# Mutating a nanobody against a bacterial twin-arginine translocation pathway signal protein

The target is a bacterial protein annotated as "twin-arginine translocation pathway signal", possibly just one domain of it.

Target sequence: MAGMCFTSPLAVFASREPMQALTFFHTHTGEQLQINHVPGILSVANQAKINTFLRDFRTGAIHPIDSGLLDIISAVKTRTHNDGIIEVISGYRSAETNQLLQGNSTGVAKKSLHMKGQAIDIRIRNLSTCNLRDVAANLRSGGVGYYAKSDFVHLDTGRSRTW

Starting nanobody, numbered sequentially along the chain: QVQLQESGGGLVQPGGSLRLSCAASGFTSNNYDMRWYRQAPGEEREFVAFIFVPLDNTNYADSVKGRFTISRDNGKNTLYLQMNSLKPEDTAVYFCVAWENDYSSSWGQGTQVTVSS

Predicted starting complex, target first:
Amino acid sequence: MAGMCFTSPLAVFASREPMQALTFFHTHTGEQLQINHVPGILSVANQAKINTFLRDFRTGAIHPIDSGLLDIISAVKTRTHNDGIIEVISGYRSAETNQLLQGNSTGVAKKSLHMKGQAIDIRIRNLSTCNLRDVAANLRSGGVGYYAKSDFVHLDTGRSRTW
Amino acid sequence: QVQLQESGGGLVQPGGSLRLSCAASGFTSNNYDMRWYRQAPGEEREFVAFIFVPLDNTNYADSVKGRFTISRDNGKNTLYLQMNSLKPEDTAVYFCVAWENDYSSSWGQGTQVTVSS
């Protein structure tokens, strides 16, 4: 009887997604924010930081940011092995700001998910916006818009769609 | 096409003051942001101050709060930056910038500010 007891096989634990540092730079305010993020988990403290960072910078209005946006960004960075700074071009946009920008002319959506804290316009350093678009679209986690001329990608937590 | 021209830069002693001006033209509406950015040699461009024209809402970088004031002249499309209590670390080329949306900007050519004894 070959009774070599294996010392217990190491229990295979489902590991949590590792904590990932997300470093943001706001292109309009010049502010930086670093959040240590675990996908699917957003602490009250980190929620408050991101809400303030992505506030309507024109009015100062603060709105809850959908934590799903951080999950999408984290997934993109994981799949691309990218550790670059996330440059934010647009975050929350208050109804007042959105209405005033519509008064300029065309190009500002009347019912933008930016007004619900459910969209972000970004680029990521050391990742082309074309590649950012492709990886984000493959997640099927929301809307993905590619703006080659202005060099950014729109991400939202609405229904899965691309443009 | 929006066009921007800065003026008022120069050499000033620490603790001194300067007022920068930016003459602006070519806007398609009154709903825009005006900003000051600066760039020291070998550094990235740094946000200094902004004004959202329709509401006259302003914001400042922490490094300049209480020392710098952004303002404008409604009648002449002129943007100002009053810089008080200047420090050597304020030495940079200062740019006037206009944004009609979040995505594209028009930049002036810049004016040099040097703070040195």

Every structure and binding outcome here is a prediction, with no experimental measurement behind it.

## Candidate 1: S104->D

The calculation was about neutral on S104->D, so the starting nanobody remained the template. This CDR3 serine had no stable contact with the target, and aspartate only grazed target S150.

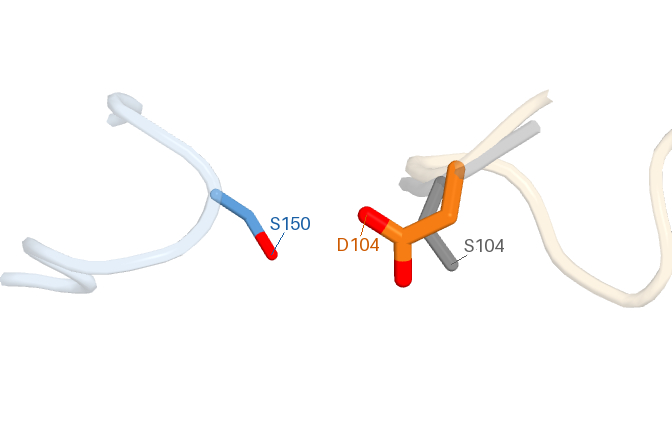
S104->D near target S150, with the old side chain in gray, the new one in orange and target residues in blue. Throughout, dashed lines are the polar contacts of just the one model drawn; only those that persist from model to model count as bonds in the text.

## Candidate 2: F52->Y

F52->Y, in CDR2, was disfavored. Phenylalanine lay against target R58 and L100, whereas tyrosine kept only R58, and binder D33 also stopped packing against that arginine. The added hydroxyl may sit poorly beside a greasy leucine.

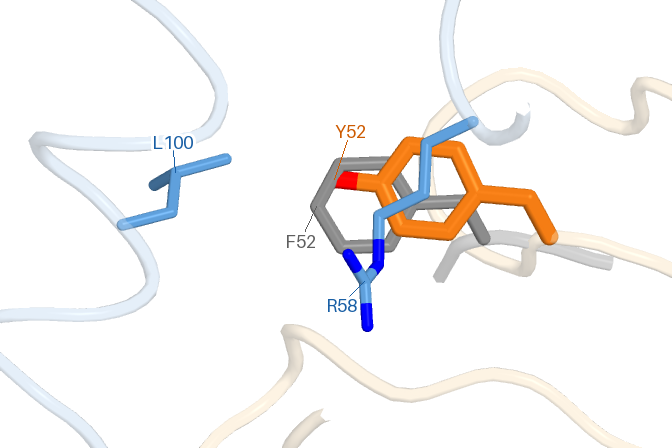
F52->Y with target R58 and L100.

## Candidate 3: S29->V + N31->G

The calculation strongly disfavored S29->V + N31->G and found no reliable binding arrangement. Both CDR1 residues had hydrogen-bonded to N104 on a target helix, N31 through its backbone. N31 had also leaned on target L100 and bonded to its backbone. Losing these polar side chains probably loosened the hold on the helix.

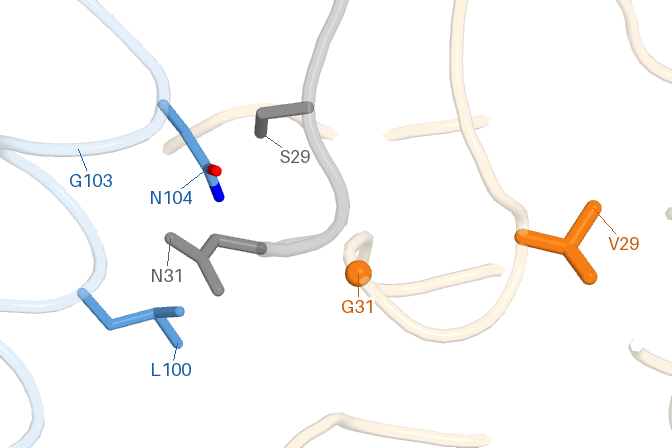
S29->V + N31->G with target L100, G103 and N104.

## Candidate 4: P54->L + N57->T

P54->L + N57->T, both in CDR2, was disfavored. Proline had rested on target L100, but leucine met target E96 instead, a less natural partner for a hydrophobic group. Threonine preserved the hydrogen bond to the target R58 backbone, and binder L55 gained contact with target T59. Position 54 is the likelier cause, though it was not tested alone.

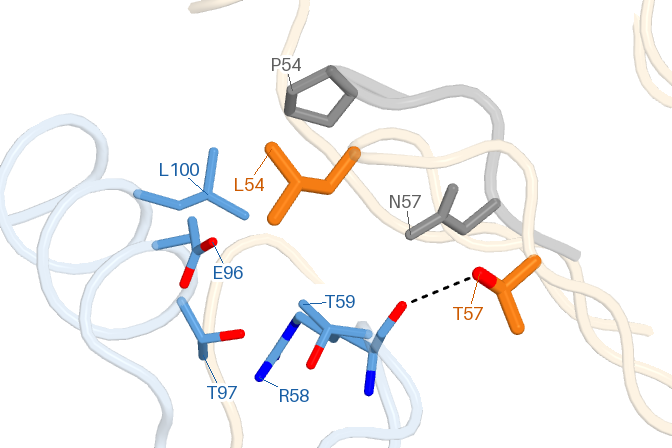
P54->L + N57->T with target R58, T59, E96, T97 and L100.

## Candidate 5: N30->S + E100->P

The prediction also went against N30->S + E100->P. CDR1 position 30 had no lasting contact either way, and the CDR3 proline retained the backbone hydrogen bond to target N104. Elsewhere, packing was reshuffled: binder S29 lost its bond to N104, and binder N31 slipped off target L100. An indirect disturbance of CDR1 may be responsible.

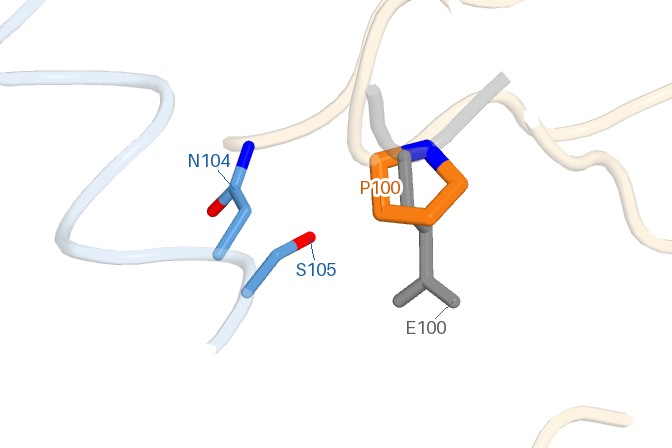
E100->P with target N104 and S105.

## Candidate 6: F50->L + Y103->N

F50->L + Y103->N was heavily disfavored, leaving no dependable model of the complex. In CDR2, F50 had pressed against target F57 and R58. In CDR3, Y103 had covered target I89, D121 and F152 while hydrogen-bonding to R93 and D121. Asparagine seems too short to do both jobs, but the two mutations' effects cannot be separated.

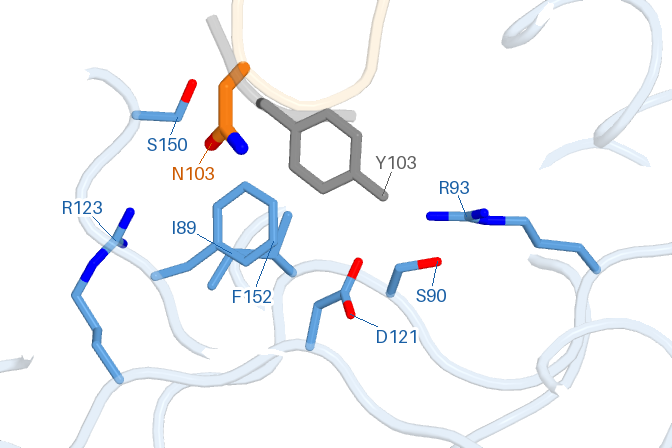
Y103->N with target I89, S90, R93, D121, R123, S150 and F152.

## Candidate 7: R35->G + Y103->D

R35->G + Y103->D was strongly disfavored as well, and its placement on the target was uncertain. Glycine removed the CDR1 side chain that had packed against and hydrogen-bonded to target H28. Aspartate replaced the tyrosine ring with a negative charge, potentially near target D121. Either could have been costly.

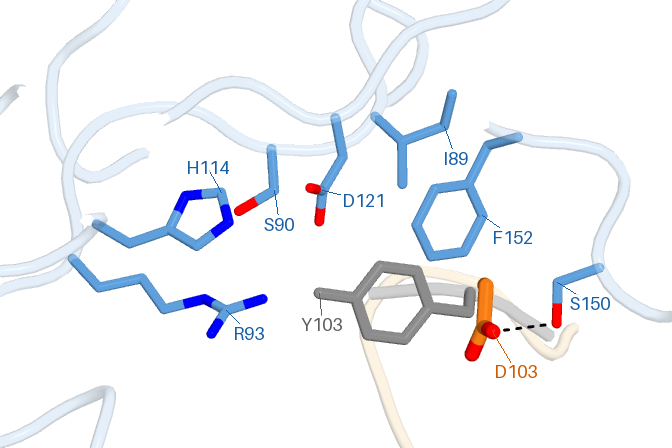
Y103->D with target I89, S90, R93, H114, D121, S150 and F152.

## Candidate 8: N31->D + R35->K

Although chemically conservative, N31->D + R35->K was sharply disfavored and yielded no trustworthy complex. Aspartate lacks the amide donor that N31 presumably offered the target L100 backbone. Lysine keeps arginine's charge but not the flat group that may suit target H28.

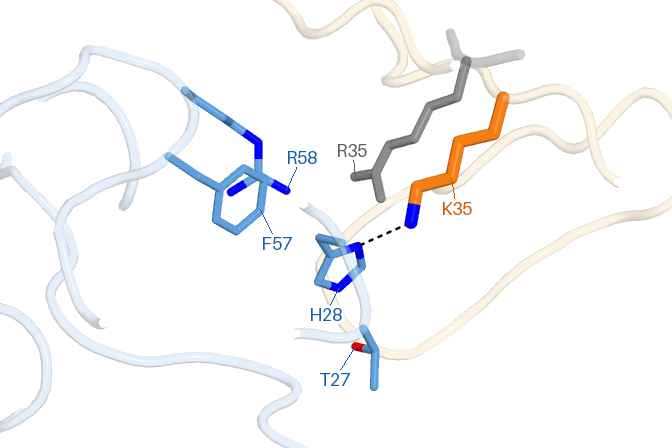
R35->K with target T27, H28, F57 and R58.

## Candidate 9: F50->S

The calculation disfavored F50->S. Serine gave up the ring's contacts with target F57 and R58 and only brushed target H28. Binder R35 was no longer near the like-charged R58, and binder N31 gained a bond to target N104, but these changes apparently did not compensate.

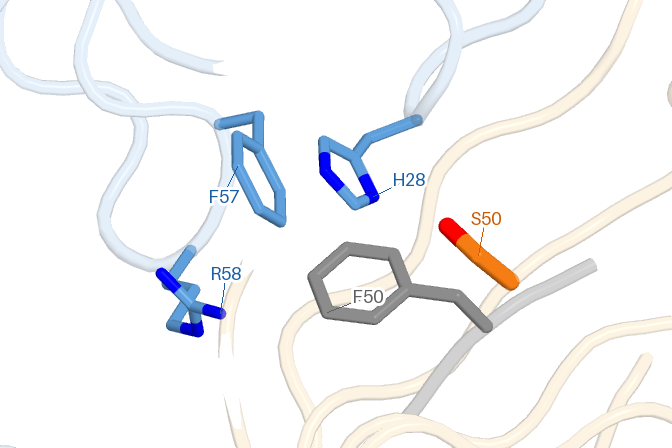
F50->S with target H28, F57 and R58.

## Candidate 10: F50->N

F50->N was favored and became the template. Asparagine also gave up the ring's packing, but it hydrogen-bonded to the target H28 backbone. Binder F52 and D102 picked up contact with target F57, while binder V53 replaced F52 against target L100.

Binder R35 again lost its proximity to target R58. Since serine achieved that too, the amide's size and polarity may be what made the difference.

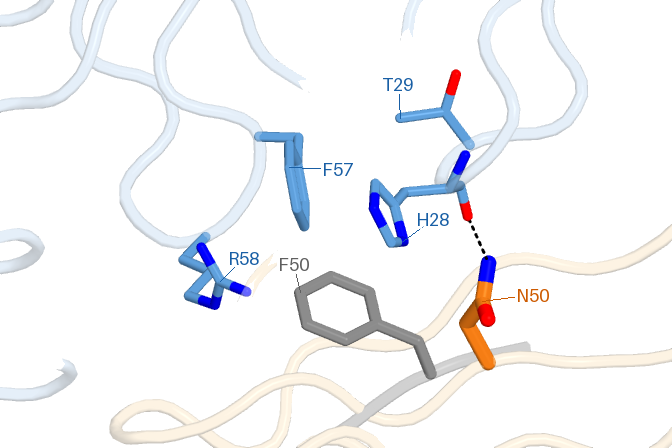
F50->N with target H28, T29, F57 and R58.

## Candidate 11: D56->G + N57->T

The calculation strongly favored D56->G + N57->T, which was carried forward as the new template. Position 56 made no stable contact before or after. Binder N57 had by now only skimmed target F57 and R58, whereas threonine packed against R58 and bonded to its backbone.

Binder N31 regained its bond to the target L100 backbone, and framework F47 settled against target H28 and T29, though binder N50 lost its bond to H28. Glycine may have let CDR2 bend into a better fit. Threonine had also appeared in the disfavored candidate 4, so neither mutation can be credited alone.

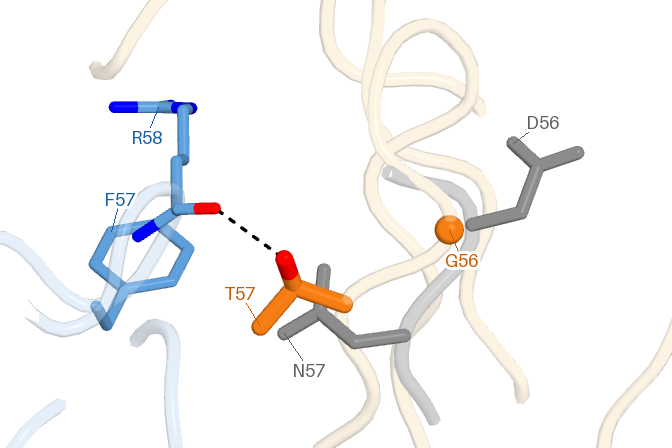
D56->G + N57->T with target F57 and R58.

## Candidate 12: N50->F

The reversion N50->F was strongly disfavored. Asparagine had only lightly touched target H28 and F57, and the ring did pack against F57. However, binder T57 lost its packing on target R58, binder N59 left target T29, and binder R35 was back near R58. The bulk seems to have come at its neighbors' expense.

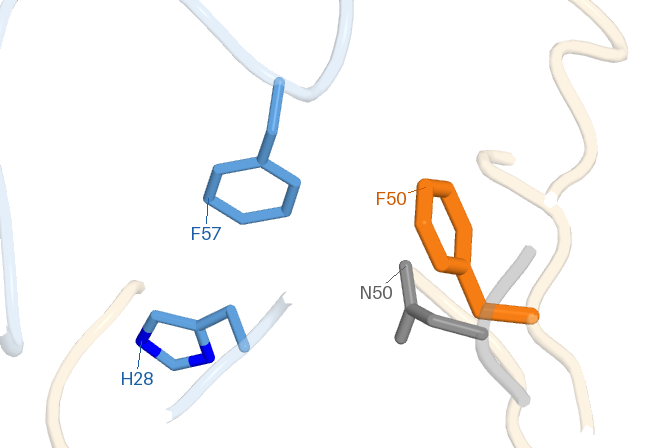
N50->F with target H28 and F57.

## Candidate 13: R35->P + N50->D

R35->P + N50->D was disfavored by a wide margin. Proline lost the arginine's hydrogen bond and packing with target H28, while aspartate kept asparagine's faint contacts. Binder D102 stopped packing against H28 too. New hydrogen bonds from binder Y37 and N59 apparently could not offset the weaker grip on that histidine, although the added negative charge may also have mattered.

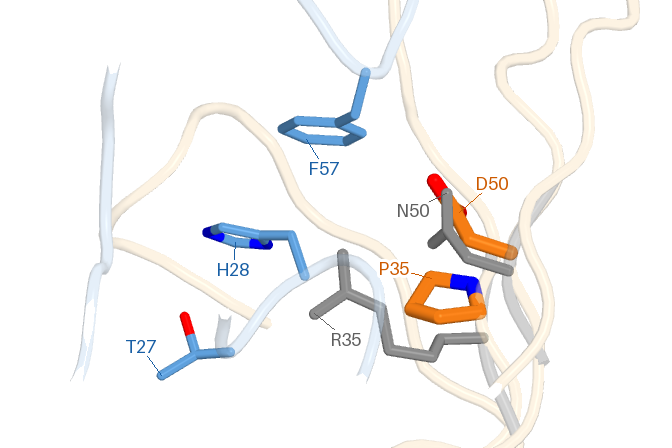
R35->P + N50->D with target T27, H28 and F57.

## Candidate 14: D33->Q + L55->Y

The calculation came out strongly against D33->Q + L55->Y and could not place the nanobody reliably. Neutral glutamine cannot form the salt bridge that D33, in CDR1, made with target R58. Tyrosine added bulk where L55, in CDR2, had rested on target T59. Their separate costs are unknown.

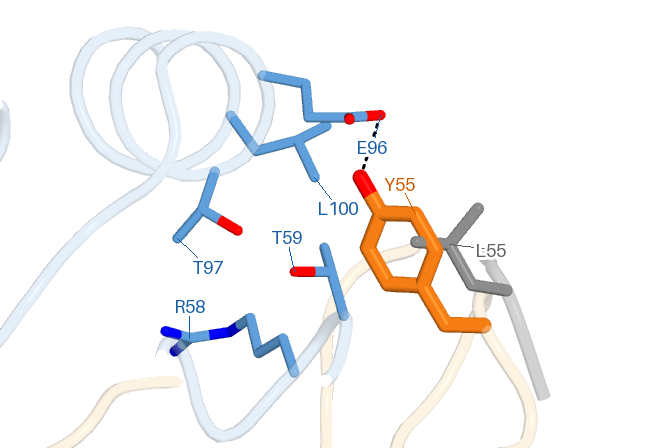
L55->Y with target R58, T59, E96, T97 and L100.

## Candidate 15: N50->V

N50->V was heavily disfavored. Valine just grazed target H28, and binder F52 shifted from target L100 to F57. Binder N31 lost its bond to the L100 backbone, and binder F47 came off H28. A branched, nonpolar group may unsettle this region, though the light contacts at position 50 hardly explain so large a drop.

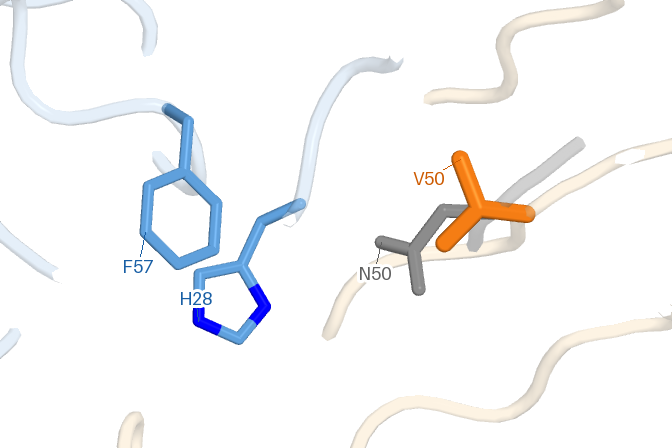
N50->V with target H28 and F57.

## Candidate 16: L55->R

L55->R was disfavored. Arginine kept leucine's contact with target T59, added a hydrogen bond to its backbone and formed a salt bridge with target E96. Other bonds appeared too, but binder N31, F47 and F52 lost the same contacts as in candidate 15. Those losses may have outweighed the new polar interactions.

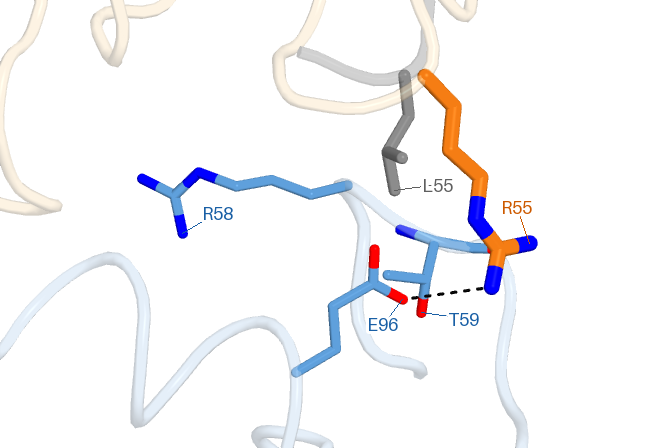
L55->R with target R58, T59 and E96.

## The final design

Candidate 11 was the best overall, carrying F50->N + D56->G + N57->T. The calculation favored it strongly over the start and modelled its interface with confidence.

Final sequence: QVQLQESGGGLVQPGGSLRLSCAASGFTSNNYDMRWYRQAPGEEREFVANIFVPLGTTNYADSVKGRFTISRDNGKNTLYLQMNSLKPEDTAVYFCVAWENDYSSSWGQGTQVTVSS

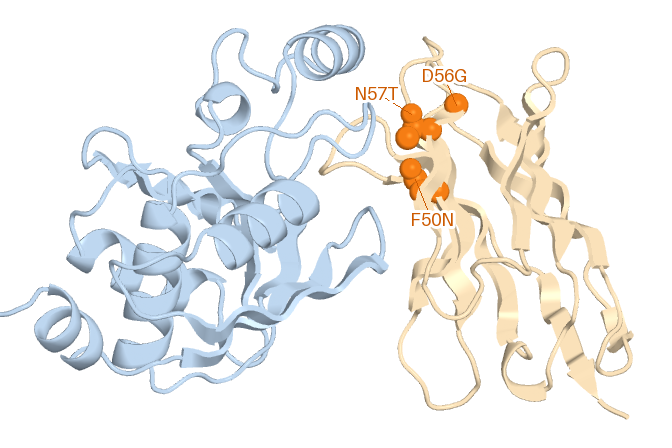
The final complex, with the target in pale blue, the binder in pale orange and side chains that differ from the start as orange spheres.

## What this target wants

Around target R58, the predictions favor acidic partners and close packing. Binder D33 and D102 supply salt bridges, F52 lies alongside, and T57 bonds to the backbone. D102 also reaches target R93, S90 and H28. That histidine is further held by binder R35, F47 and W99.

The target helix bearing L100 and N104 appears to suit small polar side chains at binder positions 29 and 31, with phenylalanine at 52. Tyrosine at binder position 103 offers a ring for target I89 and F152 and hydrogen bonds for R93 and D121. Replacements at 29, 31, 33, 35 and 103 were all strongly disfavored, though only ever tested in pairs.

In CDR2, the predictions favor asparagine at 50, leucine at 55, and glycine and threonine together at 56 and 57. They argue against phenylalanine, valine or serine at 50, tyrosine at 52 and arginine at 55. More broadly, they caution against gaining a new contact at the cost of the existing hold on target H28, R58 and L100.